Sequential mutations in a two-helix minibinder against an outer membrane beta-barrel domain protein

Target, outer membrane protein beta-barrel domain-containing protein from Polyangiaceae (possibly one domain of it): MKALKLFTSTALATATLLSVAPEAAASIKNPNDHPQYRAELEPHINSIFWRYNYAGAPRGRFRSFGDPEFGAGFRASIELADPAFIPKLNNTVAISFGVDFTNCQYCREDFWVWVPVTLQWNFFFNDKWSAFGDIGAVLRSDGFFADVYADPAFMLGGRYHFNDDIALTLRAGLPFITFGVSFFVGR
Starting minibinder, 65 residues: GEKLSPEQLLEFSYKITSSYFKYMIEEAEEAADDDDDDGEDFLAYLKFLYSIMKAFFSFLYSQLQ

Structure prediction before any mutation:
Amino acid sequence: MKALKLFTSTALATATLLSVAPEAAASIKNPNDHPQYRAELEPHINSIFWRYNYAGAPRGRFRSFGDPEFGAGFRASIELADPAFIPKLNNTVAISFGVDFTNCQYCREDFWVWVPVTLQWNFFFNDKWSAFGDIGAVLRSDGFFADVYADPAFMLGGRYHFNDDIALTLRAGLPFITFGVSFFVGR
Amino acid sequence: GEKLSPEQLLEFSYKITSSYFKYMIEEAEEAADDDDDDGEDFLAYLKFLYSIMKAFFSFLYSQLQ
């Protein structure tokens, strides 16, 4: 039951991205065919559908899928390369980091603090749509640094660009789902 | 230069990303050995994400043709 809602949300985001790819990817073969920027600043809300081990043991696996919990956060992504690993494609790479808060009904301090640090690999399909992946790690803290853990981070996302400066951004994977607004600065 | 071709770079990137993703799935499979149904649902979610990642790389490869 809980997995169906998560599949539905993720499937909708995926179907949207796949729907634009065949006809709307005019820029994917043109490196640098996107607005130039130095940084992406992304306030967002978040949701998490699984529990992390609280008992102080390192948590590398998810053993249960609890009720969803919610929060908010902020991500900053600093461009490292344009074009990135695939020179013939319209791709960039950034270092991404931030802070997220999620409520936690089972935690000693009632919330987790997350500090994600990931490599973000972006692909620009046209002036309206882009996609990205985040791969790296997240520091997870019980409240304000009562206990600190490190967990893997792996997320896939997409953006709808209103213009060169502002986009809606959706991200899903580990550790959570985020939805927010990205501001592209430092031209 | 003596750089790899774009197709080779994409294939290399796919192999690295796929290996990282397979590691996460294997770890989730170990956790799903418990009687907990939530572990099985989470594993299915990861496998679905892996399928999406593979489809995206296939699309990117088609753009280099």

The target site combines greasy strand surface with more polar loops. Its strands present Trp121, Phe123, Phe125, Ile135 and Phe154; one loop supplies Phe85, Ile86, Pro87, Lys88 and Leu89, and another carries Arg59, Arg61, Arg63 and Phe65. The binder lays two helices across this surface. In the starting design, helix 1 places Pro6 against the target's Lys88 and Tyr20 against Ile135 and Phe154. Helix 2 places Phe42 and Tyr45 near Trp50, Phe56 against Phe123 and Phe125, Phe57 against Trp121, and Leu64 against Ile86, Lys88 and Leu89. All structures and binding outcomes described here are computed, not measured in an experiment.

Each step below applies its mutations to the reference, meaning the best predicted design so far, which at first is the starting design.

Step 1 makes P6D and L9R, both near the start of helix 1. The double mutant is a far better predicted binder and becomes the reference. Pro6 touches only the target's Lys88, whereas Asp6 reaches Ile86 and Lys88 and hydrogen-bonds to the backbone of Lys88. Leu9 has only slight contact with the 85–87 loop; Arg9 lies against Phe85 and hydrogen-bonds to its backbone. A likely contribution is the pairing of a negative Asp6 with a positive Lys88, though the two mutations are not separated.

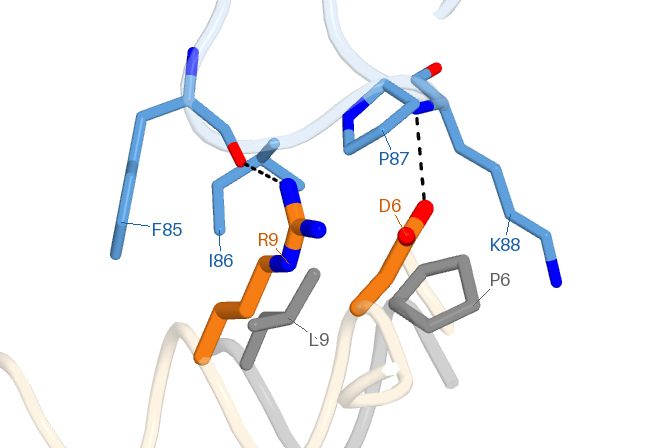
Close-up of P6D and L9R, with the old side chains in gray, the new ones in orange, and target residues Phe85, Ile86, Pro87 and Lys88 in blue. In every panel, a dashed line is a polar contact in that particular model; the text follows the consensus of the predictions, so the two can differ.

Step 2 makes L60F and L64E, towards the end of helix 2. The variant comes out far behind in the prediction, so the reference stands. Phe60 keeps the contact with the target's Phe123 and adds Ile28 and Phe125, so lost contact at position 60 does not account for the result. Leu64 rests on Ile86, Lys88 and Leu89, while Glu64 keeps only slight contact with the first two. The probable weakness is a charged side chain replacing a greasy one beside Ile86 and Leu89.

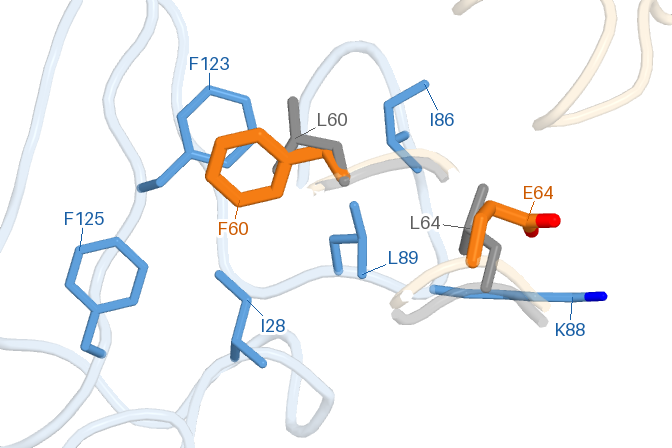
Close-up of L60F and L64E, with target residues Ile28, Ile86, Lys88, Leu89, Phe123 and Phe125.

Step 3 makes D6P and S13P, both on helix 1. This pair is expected to be a weaker binder, and neither mutation is kept. Pro6 still touches the target's Lys88 but gives up Ile86 and the hydrogen bond to the backbone of Lys88. Pro13 retains Trp121 and gains Phe85. The loss at position 6 may matter more than the gain at 13, since proline's side chain can neither form that hydrogen bond nor carry a charge to Lys88.

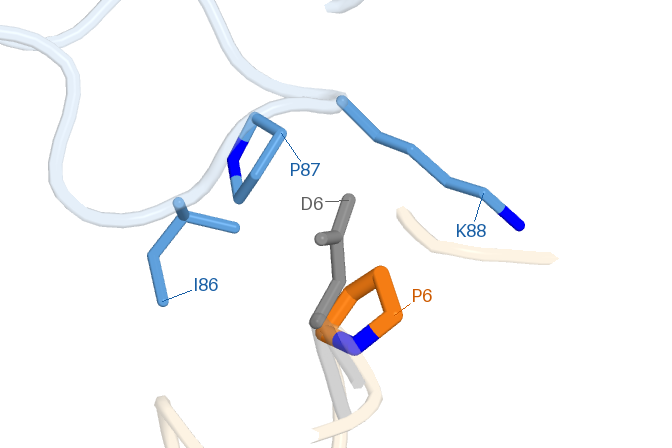
Close-up of D6P, with target residues Ile86, Pro87 and Lys88.

Step 4 makes R9S on helix 1 and F59K on helix 2. The result is a far poorer predicted binder, and the reference is unchanged. Ser9 keeps the hydrogen bond to the backbone of the target's Phe85 but loses the broader contact with that residue. Lys59 leaves Phe125 for Leu18, where it also hydrogen-bonds to the backbone. Elsewhere, Tyr45 loses its hydrogen bond to the backbone of Gly173, and Leu46 loses Leu174. Trading an aromatic side chain for a charged one next to greasy strands is a plausible cost, but R9S may share the blame.

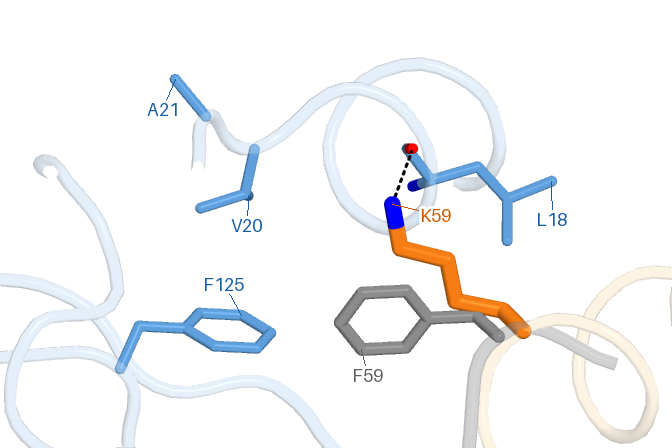
Close-up of F59K, with target residues Leu18, Val20, Ala21 and Phe125.

Step 5 makes D41A and F48L, both on helix 2. The prediction shows no clear change, and the mutations are not carried forward. Asp41 touches the target's Ala3, and Phe48 touches Thr10 and Ala11; neither replacement holds a steady contact. Ile52 also loses Thr14, and Met53 loses Phe154. That so much contact can go without a clear penalty suggests that this edge of the interface contributes little.

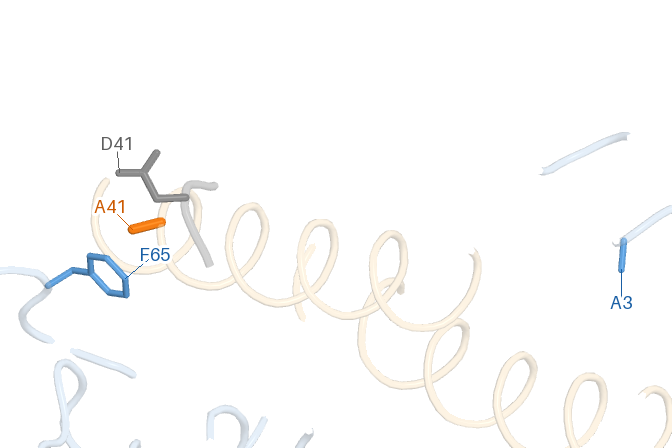
Close-up of D41A, with target residues Ala3 and Phe65.

Step 6 makes F21P on helix 1 and M53H on helix 2, two positions that meet the same target residue, Phe154. The pair is a better predicted binder and becomes the new reference. Pro21 and His53 both remain against Phe154. Around them, Tyr20 gains contact with Gly136 and Ala153 but loses its hydrogen bond to the backbone of Ala153, and Arg9 loses its contact with the side of Phe85. These mixed changes do not explain the improvement, nor do they show which mutation brings it.

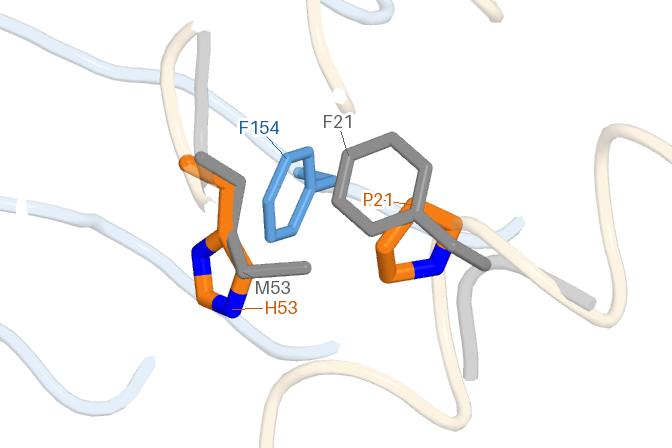
Close-up of M53H and F21P, with target residue Phe154.

Step 7 makes L60D and Q63D, near the end of helix 2. The variant is expected to be a far weaker binder, and the reference stays. In the reference, Leu60 sits against the target's Leu89 and Phe123, and Gln63 against Ile28 and Lys29. The model does not place the variant reliably, so its new contacts cannot be read. Asp60 would put a negative charge where a greasy side chain meets Leu89 and Phe123, which is probably unfavorable.

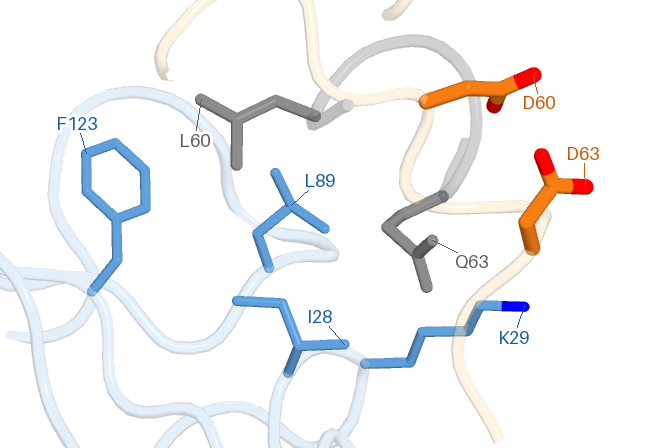
Close-up of Q63D and L60D, with the variant laid onto the earlier design's pose and target residues Ile28, Lys29, Leu89 and Phe123.

Step 8 makes M24Q on helix 1 together with F56Y and F57A on helix 2. It comes out far behind the reference in the prediction and is dropped. Met24 covers the target's Pro152, Phe154 and Leu174, but Gln24 has only slight contact with Pro152 and Leu174. Tyr56 gives up Phe123 and Phe125 for slight contact with Ala131 and Gly157, and Ala57 no longer reaches Trp121. The simplest inference is that three greasy contacts are lost at once, so their separate costs remain unknown.

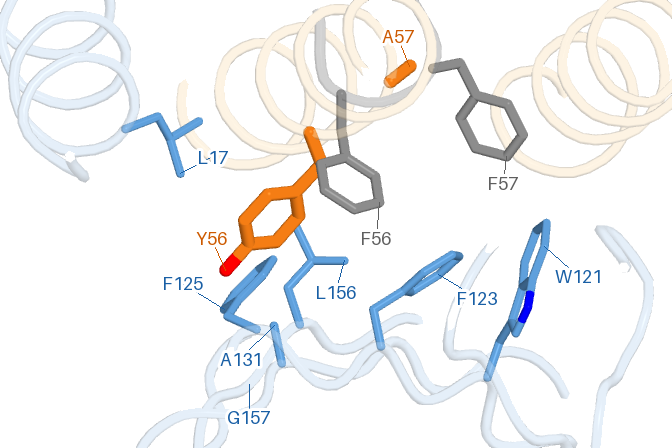
Close-up of F56Y and F57A, with target residues Leu17, Trp121, Phe123, Phe125, Ala131, Leu156 and Gly157.

Step 9 makes D6E at the start of helix 1 and Q63Y near the end of helix 2. The double mutant is a far poorer predicted binder, leaving the reference as it was. Glu6 touches the target's Ile86, Pro87 and Lys88 but lacks the hydrogen bond to the backbone of Lys88. Tyr63 keeps both Ile28 and Lys29, while Phe42 loses Arg63. Glutamate has the same charge as aspartate but is longer, which may be why the hydrogen bond goes; the size of the drop is not explained by these contacts.

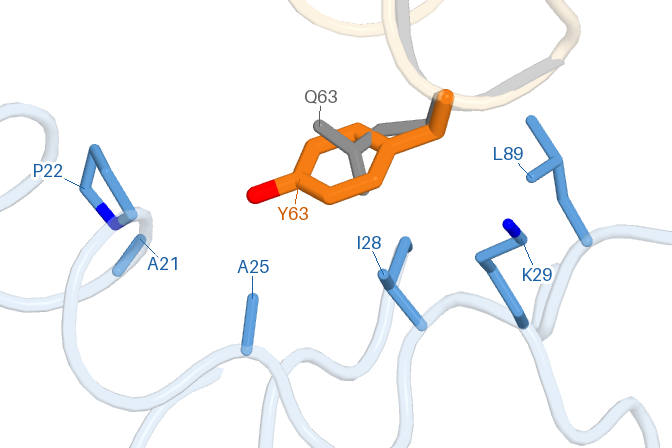
Close-up of Q63Y, with target residues Ala21, Pro22, Ala25, Ile28, Lys29 and Leu89.

Step 10 makes D6S and T17Q, both on helix 1. The prediction places this variant far behind, and it is not kept. Ser6 preserves the hydrogen bond to the backbone of the target's Lys88 but loses Ile86. Gln17 makes more contact than Thr17 did, reaching Trp121 and Ile135. Serine's lack of charge beside Lys88 is one possible weakness, and a polar glutamine among greasy residues could be another.

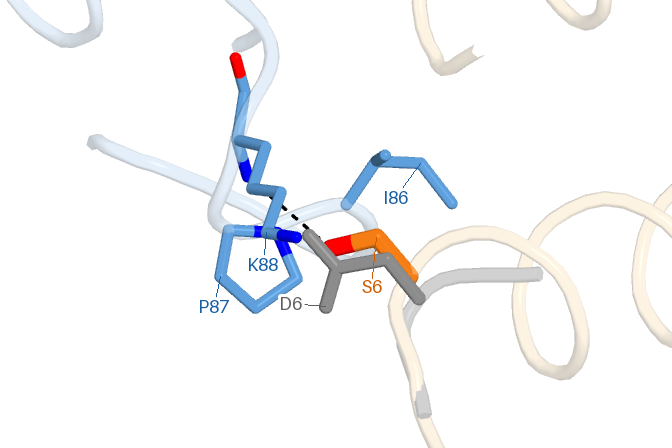
Close-up of D6S, with target residues Ile86, Pro87 and Lys88.

Step 11 makes A31M, at the far end of helix 1, and F48Y on helix 2. The variant is predicted to bind about as well as the reference, which is retained. Met31 now rests on the target's Arg59, where Ala31 made only slight contact with Phe62. Tyr48 loses the contacts Phe48 made with Phe7, Thr10 and Ala11. As with F48L, losing them brings no clear predicted cost, although a gain at Met31 could be masking one.

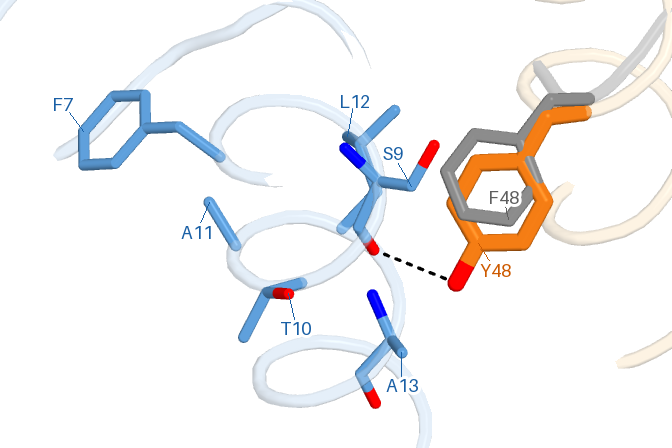
Close-up of F48Y, with target residues Phe7, Ser9, Thr10, Ala11, Leu12 and Ala13.

Step 12 makes S13A and T17V on helix 1 and D41A on helix 2. The triple mutant is expected to be a stronger binder and becomes the reference. Ala13 keeps contact with the target's Trp121. Val17 settles against Ile135 and Phe154, which Thr17 only grazed. Ala41 keeps Phe65 but loses Ala3. A greasy valine suits its greasy neighbors, a likely benefit, but the three mutations are not tested apart.

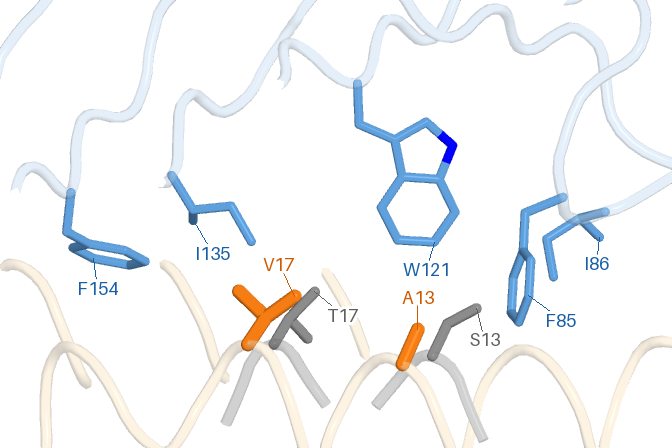
Close-up of T17V and S13A, with target residues Phe85, Ile86, Trp121, Ile135 and Phe154.

Step 13 makes D6P and R9Y at the start of helix 1. This variant is a far poorer predicted binder, and the reference remains. Pro6 holds on to the target's Lys88 but loses Ile86 and the hydrogen bond to the Lys88 backbone. Tyr9 still covers Phe85 and Pro87 without Arg9's hydrogen bond to the backbone of Phe85. Farther away, Glu27 loses its salt bridge with Arg63. The shared loss of polar contacts probably hurts, with no way to divide it between the two positions.

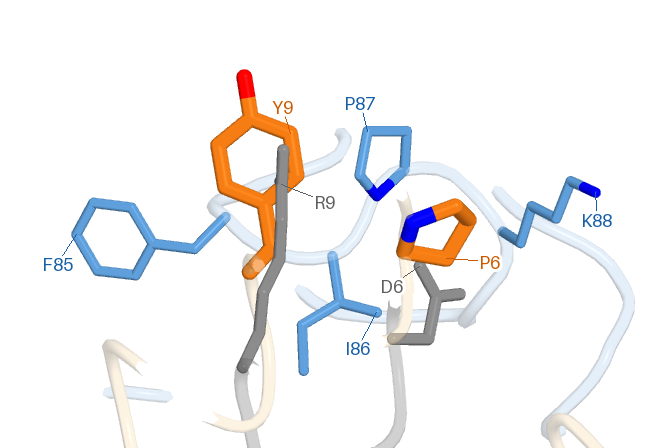
Close-up of D6P and R9Y, with target residues Phe85, Ile86, Pro87 and Lys88.

Step 14 makes A31D on helix 1 and A44F on helix 2. The pair comes out behind in the prediction, so neither is adopted. Asp31 forms a salt bridge with the target's Arg59, and Phe44, like Ala44, has no steady target contact. Tyr20 gains a hydrogen bond to the backbone of Gly136, while Met24 loses Ala153. The contacts do not explain why the variant falls behind despite its new salt bridge.

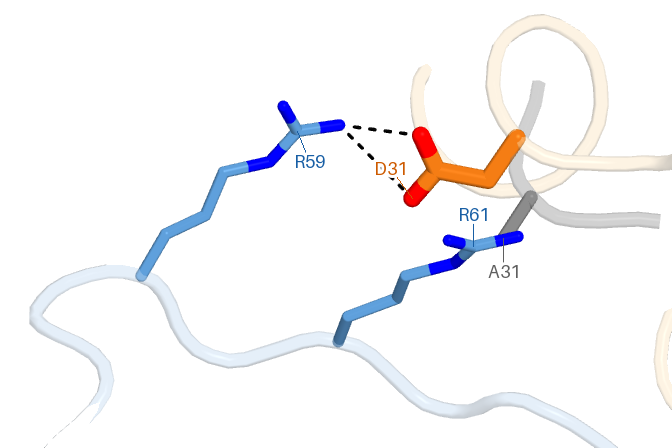
Close-up of A31D, with target residues Arg59 and Arg61.

Step 15 makes L10V on helix 1 and D38E at the start of helix 2. The variant is a poorer predicted binder and is set aside. Val10 makes firmer contact with the target's Ile86 than Leu10 does, but Leu64 loses that residue. Glu38 keeps Phe65 and the hydrogen bond between the two backbones, yet loses Ser64. The longer side chain may fit less well there, though L10V could also contribute.

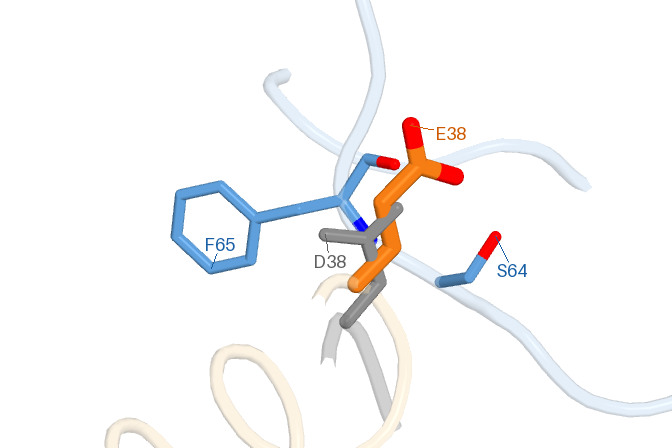
Close-up of D38E, with target residues Ser64 and Phe65.

The best predicted design is therefore the one from step 12. It carries P6D, L9R, S13A, T17V, F21P, D41A and M53H, and is a far better predicted binder than the starting design.

Final design: GEKLSDEQRLEFAYKIVSSYPKYMIEEAEEAADDDDDDGEAFLAYLKFLYSIHKAFFSFLYSQLQ

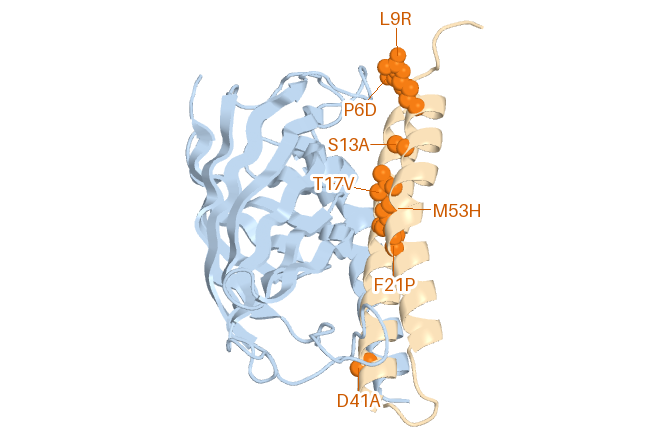
The whole final complex, with the target in pale blue, the binder in pale orange, and the side chains that differ from the start shown as orange spheres.

For this target, the predictions favor a binder that combines a polar start to helix 1 with a greasy core. At position 6 they favor aspartate, which offers both a negative charge near Lys88 and a hydrogen bond to its backbone. Proline, glutamate and serine each lack at least one of these, and every variant carrying them falls behind, though always with a second mutation. Arginine at position 9 is favored on similar evidence: serine and tyrosine appear only in poorer pairs.

Along the strands, the predictions favor greasy side chains. Valine at 17 belongs to an improved combination, while glutamine there belongs to a much poorer one. Met24, Phe56 and Phe57 are best kept as a group, and Phe59, Leu60 and Leu64 are also worth keeping; charge at 59, 60 or 64 appears only in variants predicted to be far weaker. Gln63 is safest unchanged, since both tyrosine and aspartate occur in much poorer pairs. Pro21 and His53 are favored together against Phe154, for reasons the contacts leave open.

Facing the arginine loop, Asp38 looks preferable to glutamate, and alanine at 41 appears acceptable. Position 48 seems tolerant, as leucine and tyrosine both leave the prediction about level. The main things to avoid are charges set against the greasy strands and the assumption that an added contact must help: Phe60, Gln17 and the Asp31 salt bridge all gain contacts in variants that are predicted to be poorer binders.